# Substitutions in a minibinder against a RinA family regulator

The target was a RinA family phage transcriptional regulator from Facklamia hominis.

Target sequence: MTVKLRSGTYKYIESILRSYHDYEQYIYLREQELLNPHKDCDTNVGGGRGNAISDPTRIKASRLVEDRKVQVLKAEKQAVEKALASVDDVSKEIIVLWYLKKPRLVTWDGVANKVHLSRSQCIRRRDNFISLIADELGLK

Starting binder: SLALQREAREIVRQFAAGEISEAELRREIRRVFSRYPPEDREEVLLWFIIEAGSVPEEQRATVLRLAFDVARELNQ

Computed backbone of the complex, before any changes:
């Protein structure tokens, strides 16, 4: 099924895929900080030293902003995960070779040789995968 | 590789199904990582991350933590 995406949407989704490995690490570490907030020495300073940073309302608002950044990253990560879960093993391999593995050491001919498909078949599977992510994110 | 992809999937499936414990999961992840030279271990980590995405969040978090821990330990 061929769905044409706007060029900017396509490139945005490519940027998600190229950063996917970093998203996992960042989200994991950030969630550990939220579960254990007193590991941050600032939270153990405790107290109303002038109320700028230690104001509970301001601390809660600051954490809500950071939580929203994490929620955006989680939505992008979840879209990639759902797309990966919905495609066959060959399509997963194509995405790993082309986007996720760093540095990228293959051409499309190299990908095609590794997965035993034509170059055009690999590219179609890549494009379909990007469309699945676009659909999950509600992008056109 | 397809073989590595399928191996990571089976290990993660066994843990999510309760067939292996968390301690056994760590040993299996380390076993798979240890078969590869350092330059290929990023791919091992990627496949565990990908396959963790196919299991419920509680088991997913454990798989991710152990995969990152093992990767970090072997790079030290």
């Amino acid at each position: 099924m061929t769905v044409k995406l706007r060029s900017g949407t396509y490139k945005y989704i490519e940027s998600i895929l190229r950063s996917y490995h970093d998203y996992e690490q960042y989200i994991y570490l950030r969630e550990q900080e939220l579960l254990n907030p007193h590991k941050d020495c600032d939270t153990n300073v405790g107290g109303g030293r002038g109320n700028a940073i230690s104001d509970p309302t301001r601390i809660k608002a600051s954490r809500l902003v950071e939580d929203r950044k994490v929620q955006v990253l989680k939505a992008e990560k979840q879209a990639v995960e759902k797309a990966l879960a919905s495609v066959d093993d060959v399509s997963k391999e194509i995405i790993v070779l082309w986007y996720l593995k760093k540095p990228r050491l293959v051409t499309w001919d190299g990908v095609a040789n590794k997965v035993h498909l034509s170059r055009s078949q690999c590219i179609r599977r890549r494009d379909n995968f990007i469309s699945l992510i676009a659909d999950e994110l509600g992008l056109k | 590789s397809l073989a590595l992809q399928r191996e990571a999937r089976e290990i993660v499936r066994q843990f999510a199904a309760g067939e292996i414990s968390e301690a056994e999961l760590r040993r299996e992840i380390r076993r798979v990582f240890s078969r590869y030279p350092p330059e290929d271990r990023e791919e091992v980590l990627l496949w565990f991350i990908i396959e963790a995405g196919s299991v419920p969040e509680e088991q997913r978090a454990t798989v991710l933590r152990l995969a990152f821990d093992v990767a970090r330990e072997l790079n030290q």

Every structure here was computed, and every effect on binding was judged from a modelled interface rather than measured.

## Round 1: W47Y and G53H

We began with W47Y and G53H, a pair predicted to be very harmful. The binder's W47 had rested against the target's K92, E93 and V96, while G53 only grazed the target's E81. The variant could not be placed reliably. A smaller ring at 47 or added bulk at 53 could have been responsible.

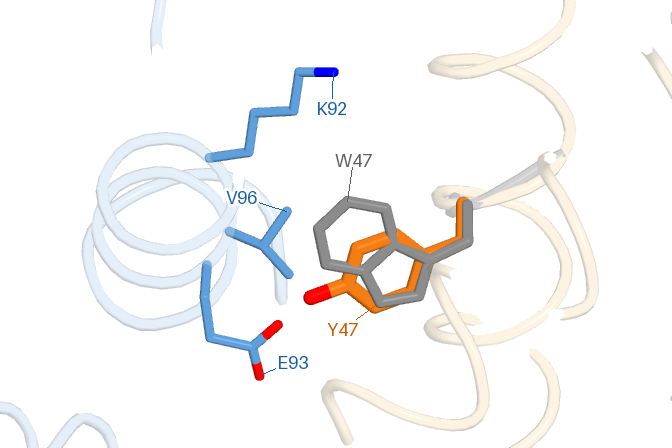
W47Y laid onto the earlier pose by K92, E93 and V96, with the old side chain gray, the new one orange and target residues blue. The close-ups each come from a single predicted structure, whose polar contacts are dashed; the text goes by what most predictions agree on, which may be fewer bonds.

## Round 2: G53I

On its own, G53I was predicted to be harmful. No convincing binding mode emerged. Glycine has no side chain, so a branched isoleucine may have crowded the spot where helix 3 passed the target's E81.

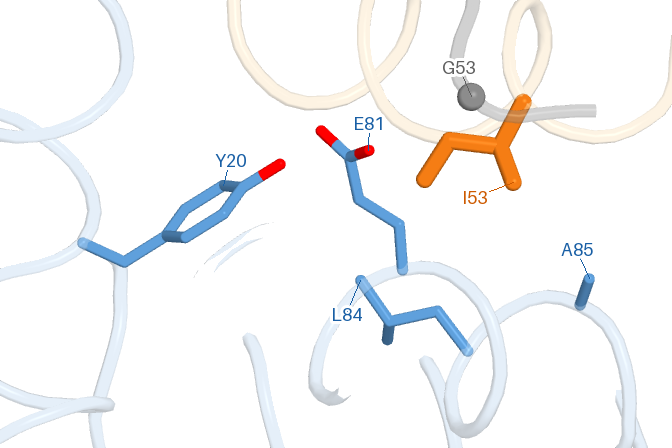
G53I with the target's Y20, E81, L84 and A85.

## Round 3: E42Q and G53R

Combining E42Q with G53R was also predicted to be harmful. The binder's E42 had only brushed the target's H21, L100 and K102. Arginine at 53 might have paired with the target's E81, but the complex was too uncertain to show that, or to separate the two substitutions.

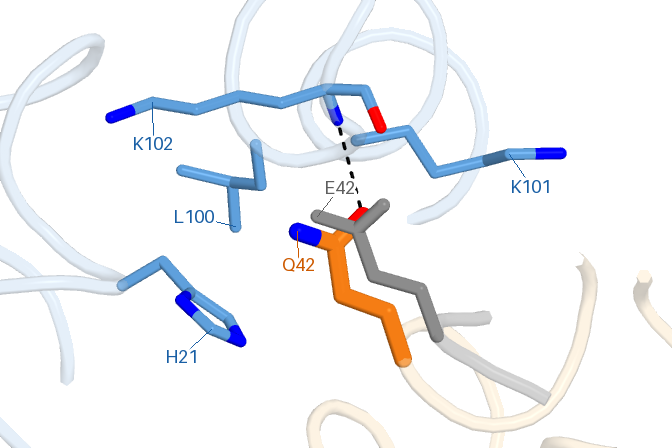
E42Q with the target's H21, L100, K101 and K102.

## Round 4: I50V

The prediction for I50V was very harmful. In helix 3, the binder's I50 had leaned on the target's L84, and with valine there was no dependable pose. Valine is just one carbon smaller, which suggested that this hydrophobic contact needed isoleucine's full reach.

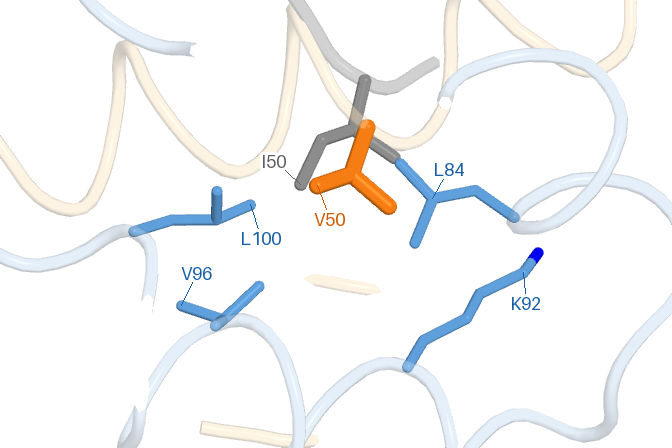
I50V with the target's L84, K92, V96 and L100.

## Round 5: R60I

R60I, in helix 4, was likewise predicted to be very harmful, and left the binder's position uncertain. Arginine had made only a glancing contact with the target's E81, too little to explain so large a loss. Perhaps its positive charge mattered near that acid.

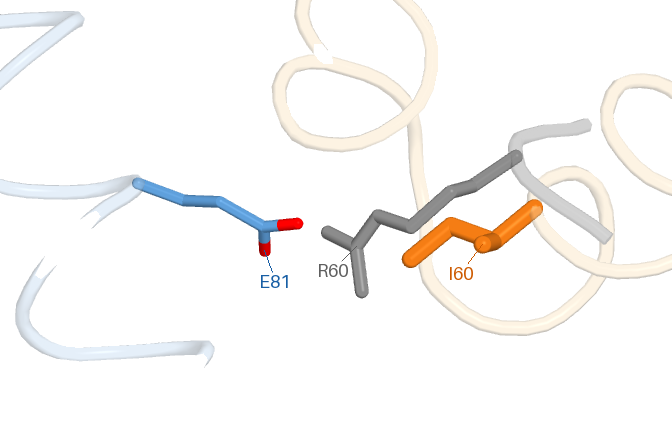
R60I with the target's E81.

## Round 6: G53V and R60Y

Together, G53V and R60Y were predicted to be harmful. Both original residues had sat at the edge of the target's E81, and the variant gave no trustworthy arrangement. Added bulk at 53 and lost charge at 60 were both plausible causes.

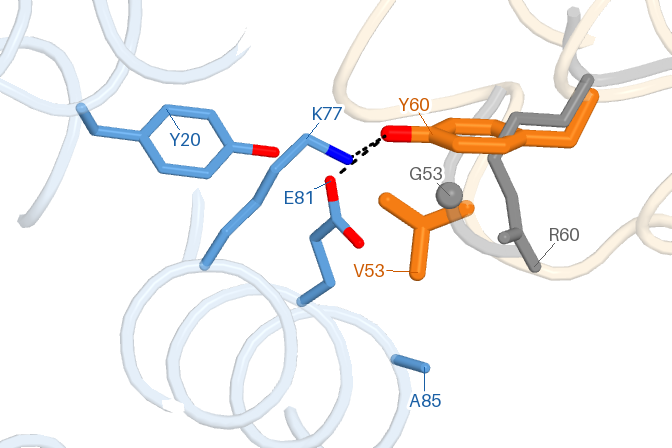
G53V and R60Y with the target's Y20, K77, E81 and A85.

## Round 7: R9Y

Moving to helix 1, R9Y was predicted to be strongly harmful. The binder's R9 had formed a salt bridge with the target's D89, while lying near the target's similarly charged K92. Neutral tyrosine would remove both the repulsion and the bridge. No reliable pose remained, hinting that the bridge mattered more.

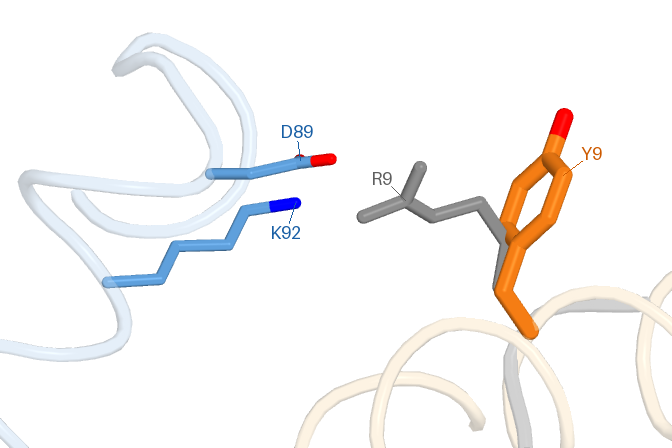
R9Y laid onto the earlier pose by the target's D89 and K92.

## Round 8: I49R

I49R was predicted to be helpful, and replaced the starting binder as the best design so far. Isoleucine had lain against the target's Y20 and E24, whereas arginine only skimmed Y20, H21 and E24. Elsewhere, the binder's L2 gained a backbone hydrogen bond to the target's E93, and its L46 traded the target's H21 and K101 for V96.

A positive side chain may have suited the acidic E24, though no salt bridge appeared. The gain could also have come from those neighboring adjustments.

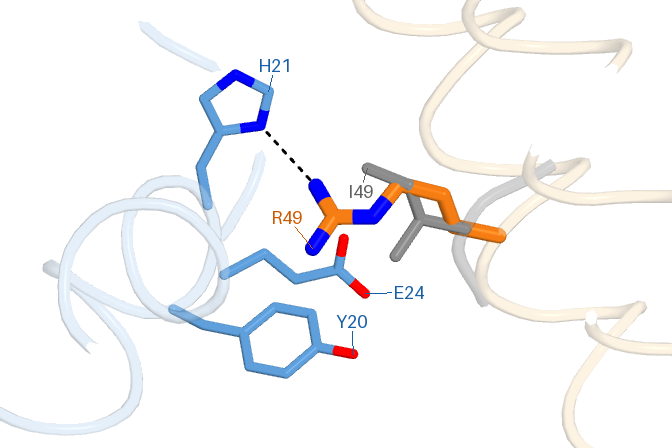
I49R with the target's Y20, H21 and E24.

## Round 9: R9K

On that background, R9K was predicted to be very helpful, and we carried it forward. Lysine kept the salt bridge to the target's D89, but no longer came close to the target's K92. It apparently preserved the attraction that tyrosine could not offer, while easing the repulsion that arginine had brought.

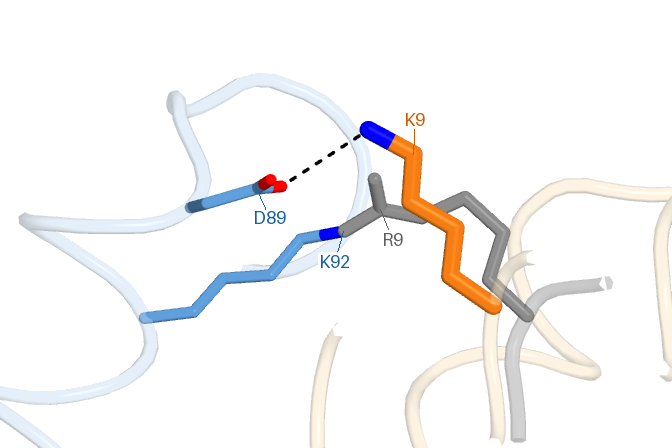
R9K with the target's D89 and K92.

## Round 10: V55A and R60K

The pair V55A and R60K was predicted to be helpful, and both joined the best design so far. Loop position 55 had no stable contact with the target before or after. R60 by then had none either, but lysine formed a salt bridge with the target's E81. That bridge was a plausible explanation, although neither substitution was tested alone.

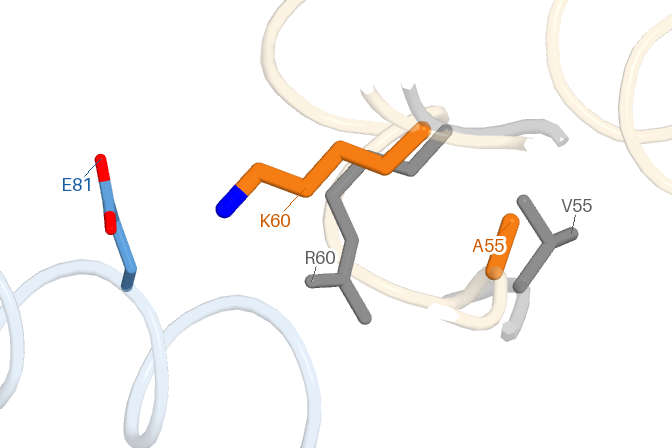
R60K and V55A with the target's E81.

## Round 11: A52V and G53I

A52V with G53I was predicted to be harmful. Position 52 stayed clear of the target. G53 had grazed the target's A85, but isoleucine met R68, K69 and V72 in a shifted pose. The binder's Q5 lost its packing against the target's K92, and I50 left the target's L84. The extra bulk seemed to displace the binder, and new contacts did not compensate.

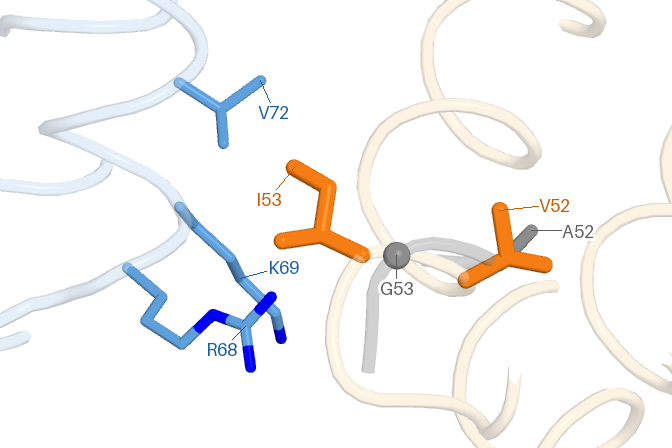
G53I and A52V by the target's R68, K69 and V72, with the old binder laid onto the new pose.

## Round 12: L2M

L2M was predicted to be harmless, with no real gain, so leucine stayed. It had touched the target's D89 and E93, with a backbone hydrogen bond to E93. Methionine kept only the packing on E93. The binder's Q5 also lost its packing on K92, R6 lost its salt bridge to D89, and E51 approached that same target acid. These contacts did not explain the unchanged result.

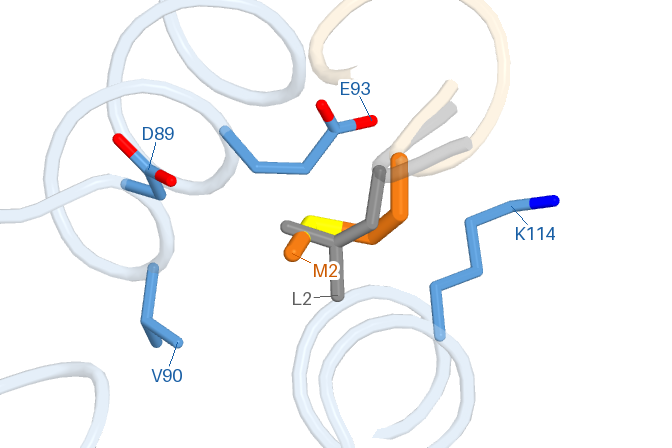
L2M with the target's D89, V90, E93 and K114.

## Round 13: N75S

Near the end of helix 4, N75S was predicted to be harmless and was not kept. Neither side chain engaged the target, so exchanging one small polar residue for another presumably mattered little.

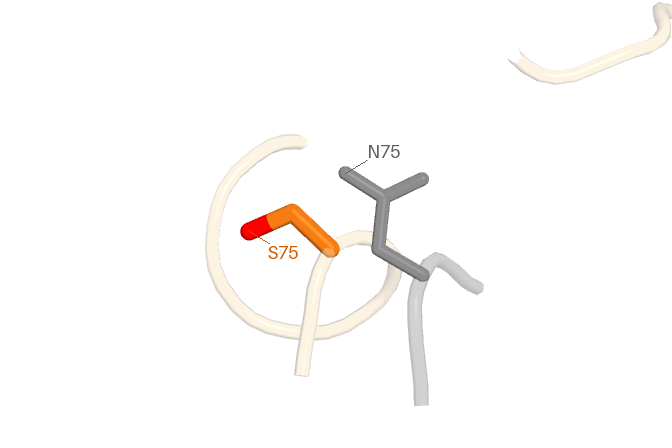
N75S, with no target residue close enough to draw.

## Round 14: E51T

E51T, too, was predicted to be harmless, and was not adopted. The binder's E51 had formed a salt bridge with the target's K92, while threonine made no lasting contact. The bridge therefore seemed dispensable, perhaps because the target's acidic D89 offset its benefit.

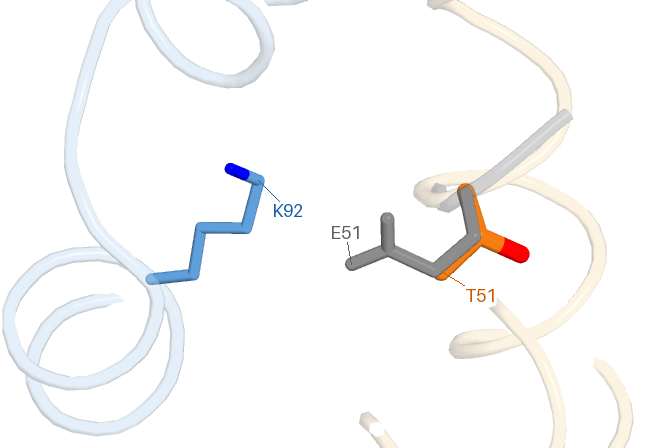
E51T with the target's K92.

## Round 15: G53P

For G53P, the predicted effect was very harmful. Glycine's light touch on the target's A85 disappeared, and the binder took a different pose with proline out of contact. Proline lacks a backbone amide hydrogen and may have distorted helix 3. Like the other replacements here, it also added bulk.

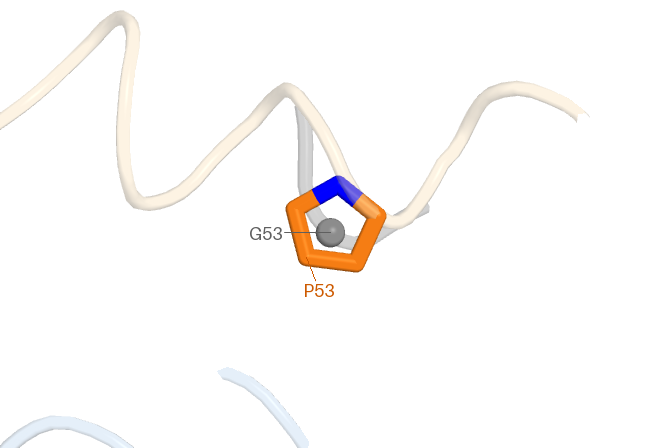
G53P, with the old binder laid onto the new pose and no target residue close enough to draw.

## Round 16: A52V

A52V alone was predicted to be harmful. Neither alanine nor valine held a contact with the target, so the interface offered no explanation. Valine favors helices less and may have disturbed the binder itself. It could therefore have contributed to the loss in round 11.

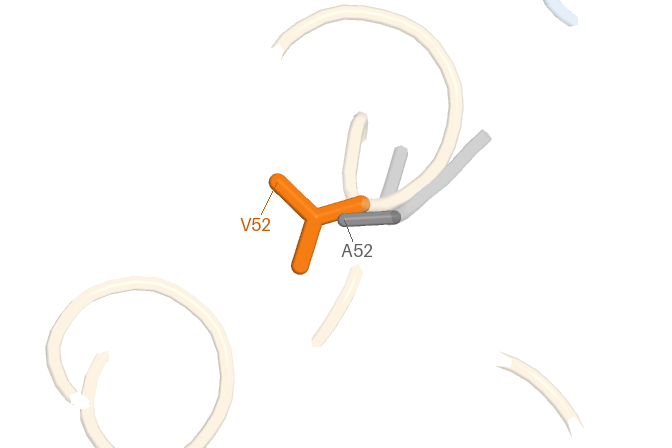
A52V, with no target residue close enough to draw.

## Round 17: R6S

Back in helix 1, R6S was predicted to be harmful. Short, neutral serine lost arginine's salt bridge to the target's D89. The binder's L2 also left D89, and its E51 moved near that like charge. Positive charge here seemed useful, though L2M had lost the same bridge without penalty while retaining the arginine.

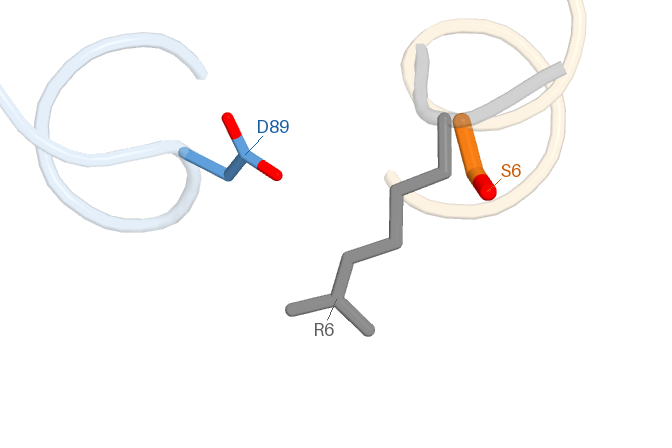
R6S with the target's D89.

## Round 18: S1E and W47N

S1E and W47N were jointly predicted to be very harmful, with no credible placement of the binder. Its S1 had made a backbone hydrogen bond to the target's E93, and its W47 had covered K92, E93 and V96. Glutamate might have repelled E93, and asparagine offered much less packing surface. Either could have caused the loss.

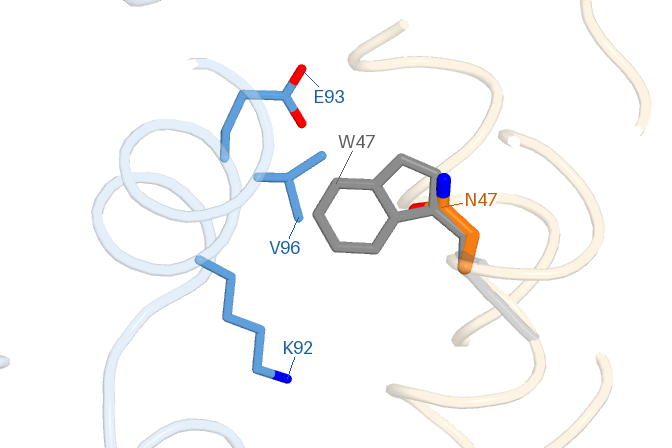
W47N laid onto the earlier pose by the target's K92, E93 and V96.

## Round 19: I50V

Repeated on the best design so far, I50V was predicted to be harmful. Isoleucine had reached the target's L84 and K92, but valine reached only K92. The binder's L46 regained the target's K101, and R49 packed against the target's H21 and hydrogen-bonded to its backbone. Those gains apparently could not replace the L84 contact, consistent with round 4.

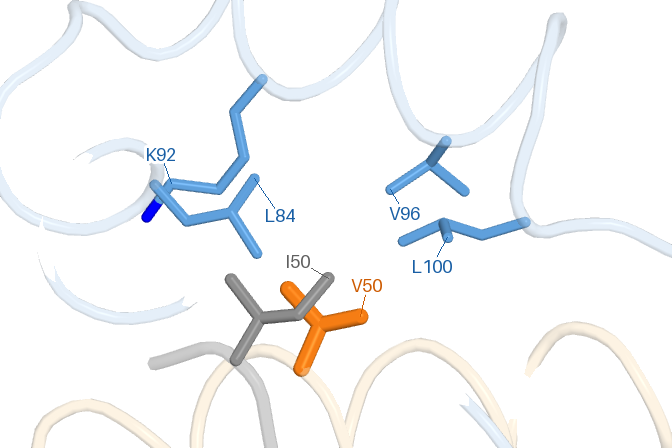
I50V with the target's L84, K92, V96 and L100.

## The overall best design

The best design came from round 10 and carried R9K, I49R, V55A and R60K. It was predicted to bind far better than the starting binder, with a confidently modelled interface.

Final binder: SLALQREAKEIVRQFAAGEISEAELRREIRRVFSRYPPEDREEVLLWFRIEAGSAPEEQKATVLRLAFDVARELNQ

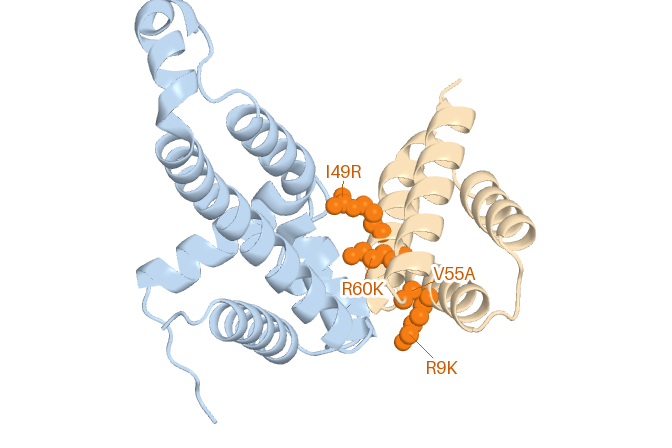
The final complex, with the target pale blue, the binder pale orange and side chains that differ from the start as orange spheres.

## What this target wants from a binder

The predictions favored positive side chains facing the target's acids: arginine at binder position 6 and lysine at 9 for D89, and probably lysine at 60 for E81. At 49, arginine was preferred to isoleucine near the target's E24.

They also favored hydrophobic packing from helix 3, especially isoleucine at 50 reaching the target's L84. The binder's W47 covered K92, E93 and V96, though it was never changed alone. Its L46 met V96 and L100, E43 paired with K101, and S1, L2 and Q5 hydrogen-bonded to E93, but only L2 among these was varied by itself.

The models argued against removing the charge at binder positions 6, 9 or 60, shortening I50, or enlarging A52 or G53. They tolerated methionine at 2, threonine at 51 and serine at 75.